# Fitting a nanobody to a YCII-related protein

Our target was a YCII-related domain-containing protein from Actinomycetes, or possibly one domain of it. The site brought together a helical stretch, several strand residues and the neighbouring loops.

Target sequence: MHDLADKNKYVGFLFMRISPEYFALGREGIHEVSAEHARDLGRFAKQLTHVVCTGVNGKYDQVTMVEADTLEEINAAATAFRMGAKARYIEIVDIVVGMKAPPRGLANRSSQPG

Starting nanobody: EVQLVESGGGLVQAGGSLRLSCAASGFTLSRSYVGWYRQAPGKQRVVVASIRGDGRAEYANSVKGRFTISRDNAKNTVYLQMNSLKPEDTAVYYCARFDFSDGDPYNSWGQGTQVTVSS

Co-folded model of the target and the binder:
């Protein structure tokens, strides 16, 4: 029985640009859109890691990592970004999808196997 | 400490030109996302032009063909060249750098420079 083959963990990276109109909303406007955006993402909240990189990378403003059991879930997360309250202020410019590599065993560093 | 200082504003006749400067200290502008914004009395602050770290520039429709945003990395300065100025361009102009903090982009705003265009 190979139950591991059905449970591979996919990782998607959503590379995004944030438009200058977002920043023109002002502090309260940004807070309101961000709060609604967080609600739009609600069911994915524990699967997402957001990396804000405006000013560090010349090409992107945010990279969001999505961990999912299926590729369909990664697509659904991307759709939530495209359809929500923040959608008119962001552009997904690239998506990279892969599978987590198996961990290499630093915790098991015996000099001899077996 | 991050500082942005706008300069180059003033009074100019319609049809004239001005070059605004946004000089940065405490950080490097070479890969920064920098925008020029303006605010006329009683109105909301609106975007005029922006430049990304990869050099991509974007403009409000009202200034396309008249304004040019550029960056000089050696001087750590972003410029807004404003040609064919109209009375409607009268405003306080602000530059802003947007860093990776989503929570308070206004930490990187300058104090603004007044541009007044007379007919």
């Amino acid at each position: 029985m190979h139950d591991l083959a059905d449970k591979n963990k996919y990782v998607g990276f959503l590379f995004m640009r944030i438009s200058p109109e977002y920043f023109a909303l002002g502090r309260e406007g940004i807070h309101e859109v961000s709060a609604e955006h967080a609600r739009d993402l609600g069911r994915f909240a524990k699967q997402l890691t957001h990396v804000v990189c405006t000013g560090v990378n010349g090409k992107y403003d945010q990279v969001t990592m999505v961990e999912a059991d299926t590729l369909e879930e990664i697509n659904a997360a991307a759709t939530a970004f495209r359809m929500g309250a923040k959608a008119r202020y962001i552009e997904i410019v690239d998506i990279v999808v892969g599978m987590k590599a198996p961990p290499r065993g630093l915790a098991n560093r015996s000099s001899q196997p077996g | 400490e991050v500082q942005l200082v706008e300069s180059g504003g003033g009074l100019v006749q319609a049809g004239g030109s001005l070059r605004l400067s946004c000089a940065a200290s405490g950080f490097t502008l070479s890969r920064s996302y920098v925008g020029w914004y303006r605010q006329a009395p009683g109105k909301q602050r609106v975007v005029v032009a922006s430049i990304r770290g990869d050099g991509r520039a974007e403009y409000a429709n009202s200034v396309k063909g008249r304004f040019t945003i550029s960056r000089d990395n050696a001087k750590n300065t972003v410029y807004l060249q404003m040609n064919s100025l109209k009375p409607e361009d009268t405003a306080v102009y602000y530059c802003a750098r947007f860093d990776f903090s989503d929570g308070d982009p206004y930490n990187s705003w300058g104090q603004g420079t007044q541009v007044t265009v007379s007919s």

Every structure and binding outcome here came from a computer prediction of the interface, with nothing measured. Residues are numbered sequentially along each chain, without an antibody numbering scheme.

Let's get our bearings. The nanobody's Y33, F98 and P105 gathered around target F23, while framework residues Y37, V47 and S50 met target P20. Nearby, binder R52 faced target R17, I18 and D61. This nanobody was our first working design, and each trial was compared with the working design of the moment.

## Around target I18 and D61

Trial 1, R52W/D99G, was predicted to impair binding severely. In CDR2, R52 had formed a salt bridge with target D61 and a hydrogen bond to the backbone of I18, despite lying against the positive R17. D99, in CDR3, had only grazed target T54. Tryptophan cannot form that salt bridge, a plausible cause, but the variant had no reliable pose and the edits were not separated.

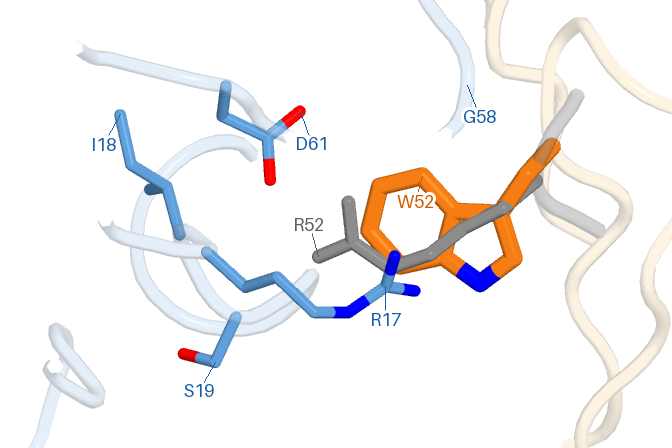
R52W is shown with the old side chain in gray, the new in orange, and target R17, I18, S19, G58 and D61 in blue. These views use one predicted model apiece and draw its polar contacts as dashes; the discussion ignores those that don't recur across predictions.

With Y33F/R56K in trial 2, computed binding stayed about level, and neither edit was kept. Without its hydroxyl, CDR1 residue 33 lost its hydrogen bond to the target's I18 backbone, but the ring still met F23 and T54 and now touched P20. In CDR2, lysine kept a positive charge near target R17. The hydrogen bond therefore seemed dispensable.

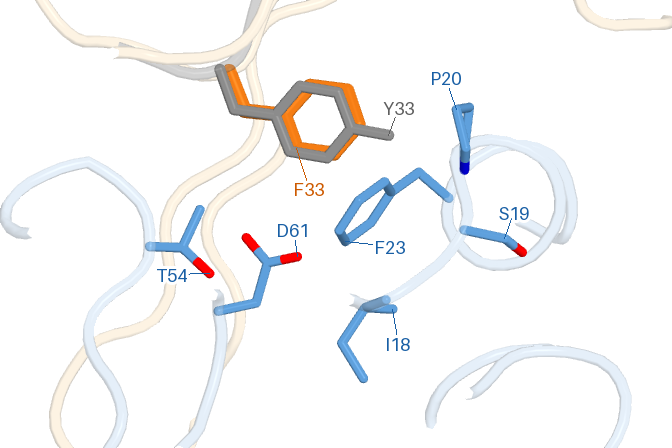
Y33F is shown beside target I18, P20, F23, T54 and D61.

Trial 3, R31L/E58Y, was predicted to diminish binding. R31 in CDR1 had skimmed the target's G55–G58 loop, and E58 in CDR2 had brushed target P20. Both edits exchanged a charge for a more hydrophobic side chain, but those faint contacts and an uncertain new pose left the loss unexplained.

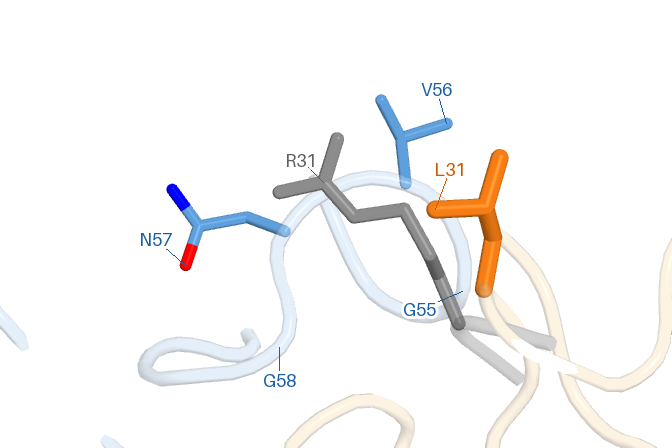
R31L is shown by target G55, V56, N57 and G58.

In trial 4, Y33W/D99Y left predicted binding essentially unchanged and was set aside. The broader tryptophan ring gave up the backbone hydrogen bond and spread across target I18, S19, P20, F23 and D61. Binder Y99 found no lasting partner. Position 33 apparently had room for a larger aromatic.

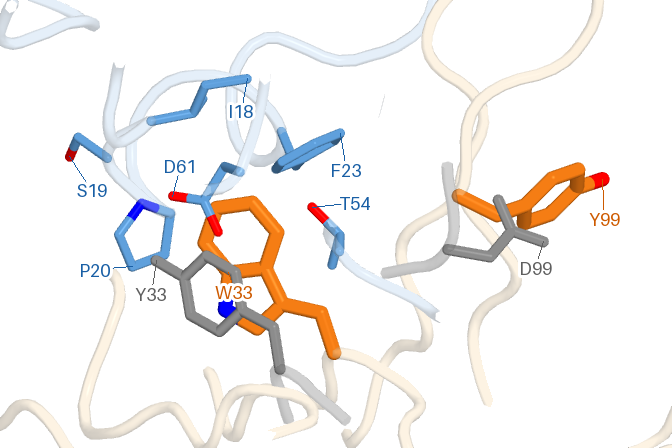
Y33W/D99Y is shown with target I18, S19, P20, F23, T54 and D61.

Computed binding went down with G53H/D99S in trial 5. Binder G53, in CDR2, had lightly touched target G58, and D99 had been marginal to the interface. Histidine may have crowded the loop or strained a turn suited to glycine, or the aspartate may have helped shape CDR3. No dependable pose emerged to settle it.

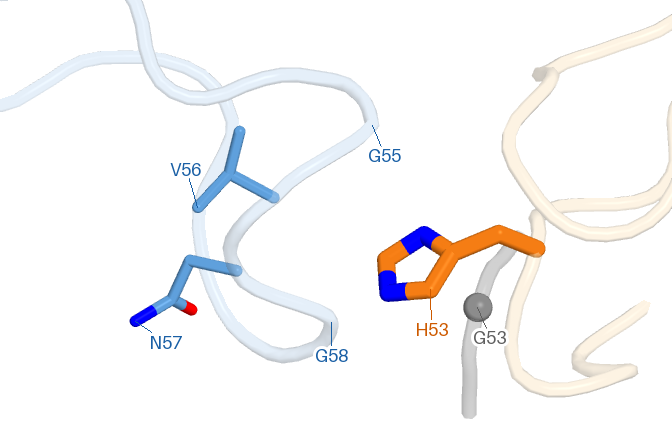
G53H is shown near target G55, V56, N57 and G58.

## CDR3, CDR2 and the surface around target T54

Trial 6, F98P/S101G in CDR3, made little difference to computed binding and was not carried forward. Proline kept the contact with target F23 and reached T54, while binder residue 101 had no steady contact in either form. Elsewhere, binder G53 gained a backbone hydrogen bond with target G58 and binder N107 met target F23, but binder Y33 lost its hydrogen bond. Gains and losses may have cancelled.

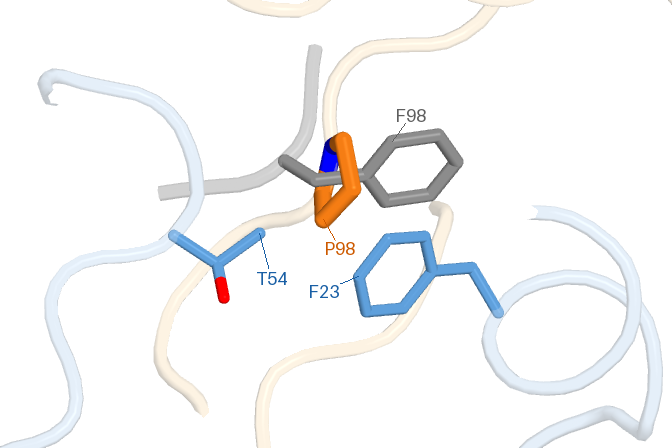
F98P is shown with target F23 and T54.

R52Q/Y106E, in trial 7, sent computed binding sharply down. Glutamine can donate hydrogen bonds but lacks the charge to pair with target D61. In CDR3, Y106 had hydrogen-bonded to the target's F23 backbone and rested against G26 and R27. Either loss could have mattered, and the new complex could not be placed with confidence. Notice, though, that both replacements of R52 accompanied large drops.

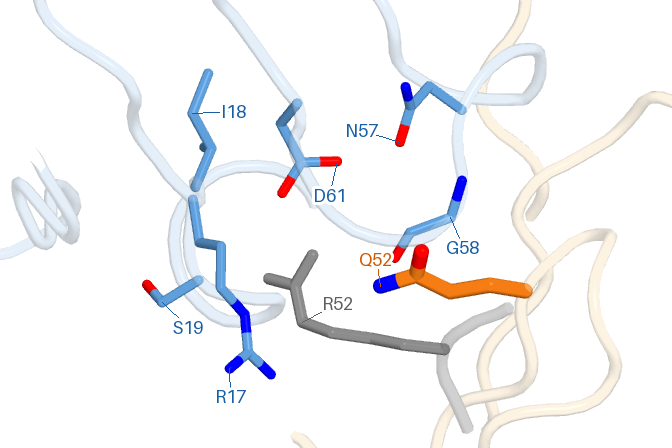
R52Q is shown among target R17, I18, G58 and D61.

Trial 8, S50Y/F100M, was predicted to impair binding. The small S50 in CDR2 had sat against target P20, and F100 in CDR3 had covered target V52, T54 and V56. Tyrosine may have been too bulky, or flexible methionine a poor substitute for a flat ring. The resulting pose was too uncertain to tell.

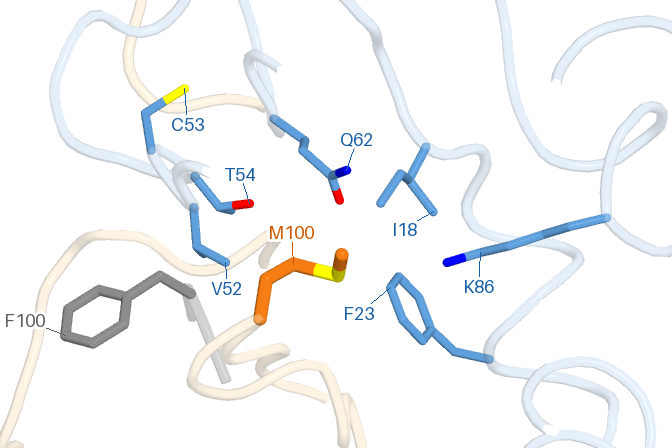
F100M is shown with target I18, F23, V52 and T54.

## Around target P20 and F23

Trial 9, Y33W/N107A, was predicted to improve binding and became the working design. W33 lay against target I18, P20, F23 and D61, trading tyrosine's hydrogen bond for a wider ring that plausibly suited this largely nonpolar patch. CDR3 residue 107 had no steady contact before or after. Recall that Y33W had been neutral alongside D99Y, so the partner edit mattered, and we cannot credit tryptophan alone.

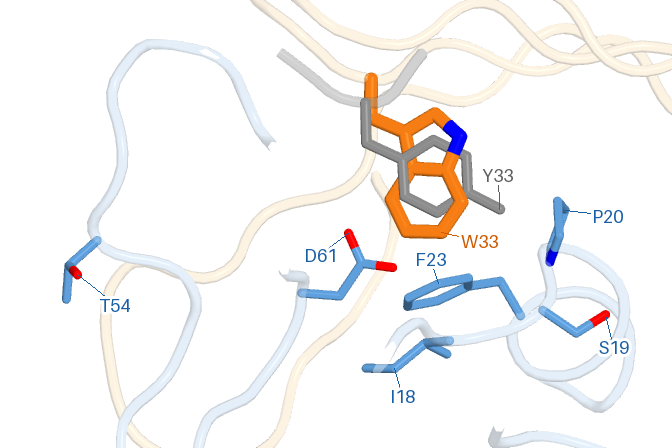
Y33W is shown against target I18, P20, F23, T54 and D61.

In trial 10, R31N/S50W brought computed binding down. Binder residue 31 lost its glancing contact with target V56, while W50 touched target P20 just as serine had. The contacts explained little, although both trials that placed a large aromatic at position 50 fared worse, hinting at limited room.

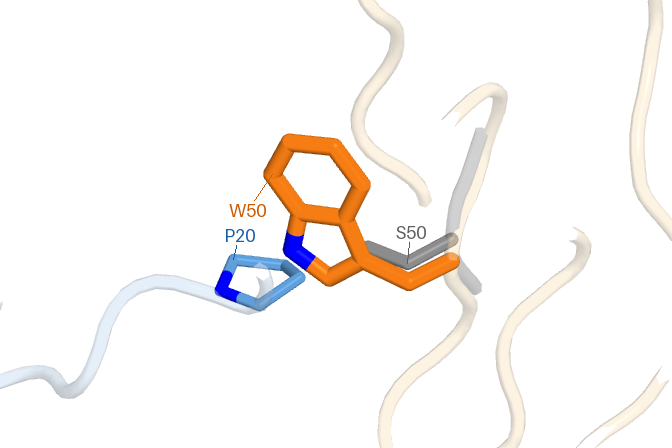
S50W is shown beside target P20.

Predicted binding held steady with L29V/F98Y in trial 11, so the working design stayed as it was. Tyrosine met target P20 and F23 as phenylalanine had, with no new interaction for its hydroxyl. Residue 29, in CDR1, made no lasting target contact either way.

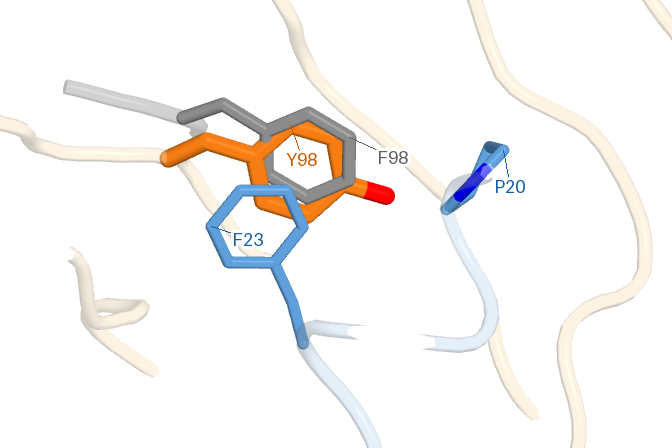
F98Y is shown with target P20 and F23.

Trial 12, S32N/F98L, was predicted to boost binding, and both edits joined the working design. Leucine kept the contact with target F23 but let go of P20, and binder F100 also came away from F23. CDR1 residue 32 had no stable target contact as serine or asparagine. Position 98 evidently did not need an aromatic ring, but the contacts did not account for the gain.

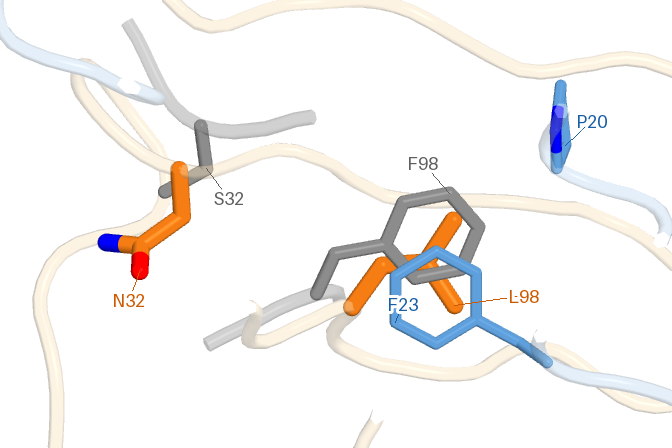
S32N/F98L is shown with target P20 and F23.

With W33M/A107L in trial 13, computed binding went down steeply. In the working design, W33 spanned target I18, P20, F23 and T54, and A107 had by now settled against F23. Methionine removed a broad ring while leucine added bulk near the same target residue. Either might have disturbed the fit, though no trustworthy pose was available to check.

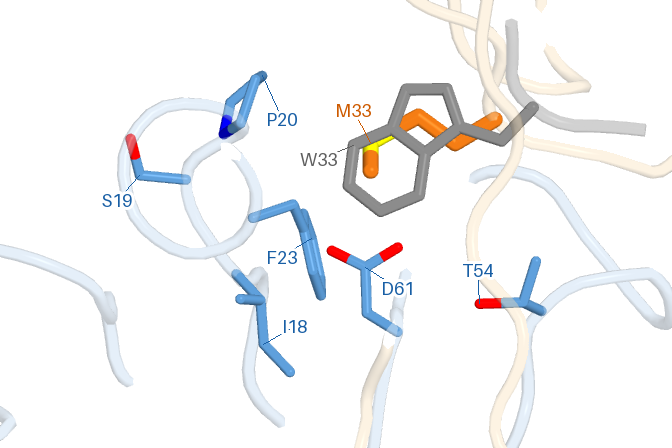
W33M is shown among target I18, P20, F23, T54 and D61.

Trial 14, W33I/D54T, was predicted to diminish binding. Isoleucine retained target T54 but lost I18, P20 and F23. In CDR2, the new threonine touched target N57, where aspartate had brushed G58. CDR3 shifted its contacts too, gaining a salt bridge from D104 to target R27 while P105 left target F23. The likeliest reading was that a compact, branched side chain could not cover the patch as a ring did, although D54T may have contributed.

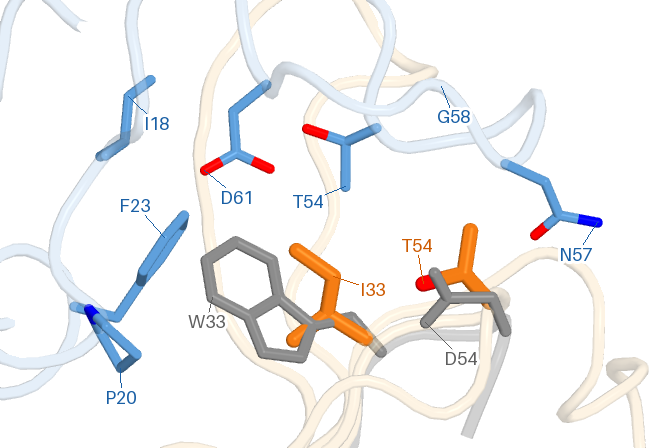
W33I/D54T is shown with target I18, P20, F23, T54, N57 and G58.

## Along target V52 to G55

Computed binding went up with L29V/R31T in trial 15, and this became the working design. V29 made no steady contact, and T31 only skimmed target T54 and G55, much as arginine had skimmed G55. Further away, binder F100 regained target F23, and the backbone of binder G103 hydrogen-bonded to target K86. Binder Y37 and A107 eased off target P20 and F23, respectively. The benefit may thus have been indirect. L29V had been neutral alongside F98Y, which pointed toward R31T without isolating it.

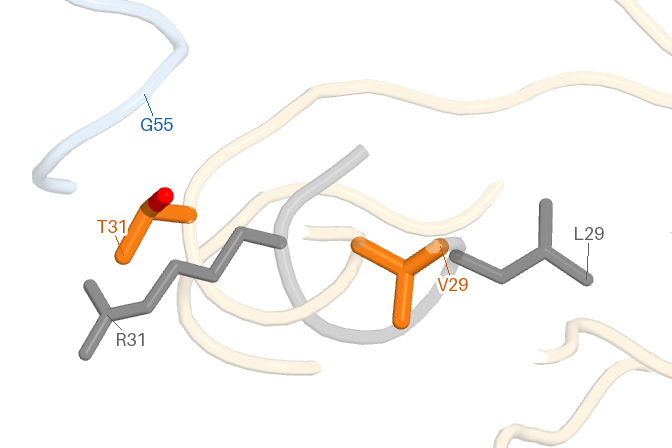
L29V/R31T is shown near target G55.

Trial 16, F100Y/A107L, was predicted to impair binding greatly. F100 had nestled among target I18, F23 and V52. Tyrosine kept V52 and hydrogen-bonded to T54 but left I18 and F23, while L107 pressed against target F23 and A24. Binder W33 lost target I18, and the hydrogen bonds from binder R52 and G103 disappeared. A new salt bridge between binder D102 and target R27 evidently did not compensate. The hydroxyl or the leucine may have displaced the nanobody. A107L appeared in two large drops, but never alone.

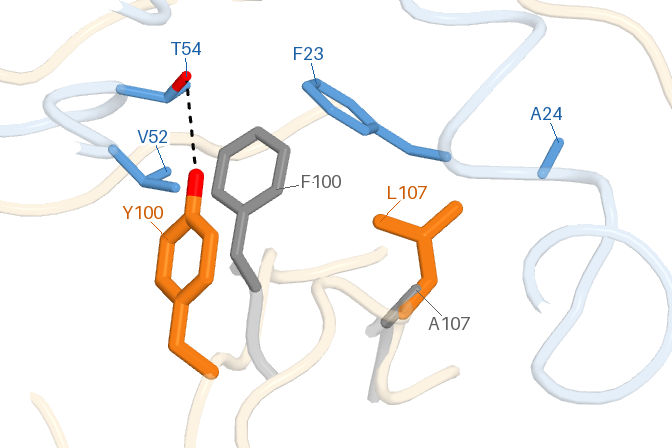
F100Y/A107L is shown with target F23, A24, V52 and T54, the old binder overlaid on the new pose.

## What the site asked of a binder

The best design came from trial 15 and carried L29V/R31T/S32N/Y33W/F98L/N107A. Its predicted binding was far better than the starting nanobody's, with moderate confidence in the modelled interface.

Final sequence: EVQLVESGGGLVQAGGSLRLSCAASGFTVSTNWVGWYRQAPGKQRVVVASIRGDGRAEYANSVKGRFTISRDNAKNTVYLQMNSLKPEDTAVYYCARLDFSDGDPYASWGQGTQVTVSS

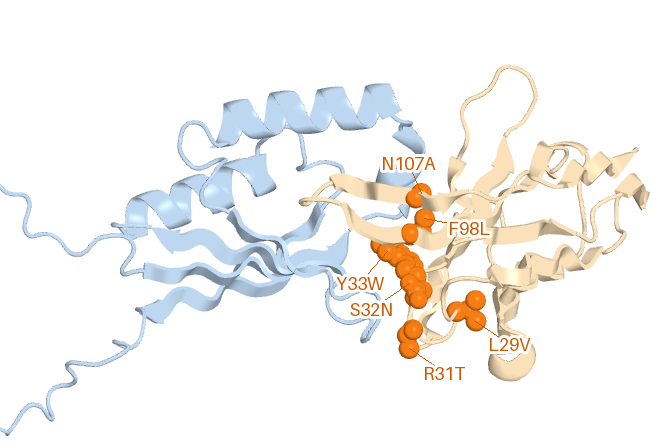
The whole final complex is shown with the target in pale blue, the binder in pale orange and side chains that differ from the start as orange spheres.

So what should we take away? The predictions favored nonpolar cover over target I18, P20, F23 and V52. That meant an aromatic at binder position 33, tryptophan in the best design, and phenylalanine at 100. Leucine served at the more tolerant position 98, and P105 lay against target Y22, F23 and I30.

Around that centre, they favored keeping arginine at 52, paired with target D61 and the I18 backbone. Framework Y37 and V47 held the target's P20 region. In CDR3, G103 and the acidic D104 engaged target K86, with D104 also hydrogen-bonding to target S34.

Because edits came in pairs, the cautions remain inferences. The predictions leaned against replacing R52, removing the ring at 33, putting methionine or tyrosine at 100, and placing bulky side chains at 50 or 53 or leucine at 107.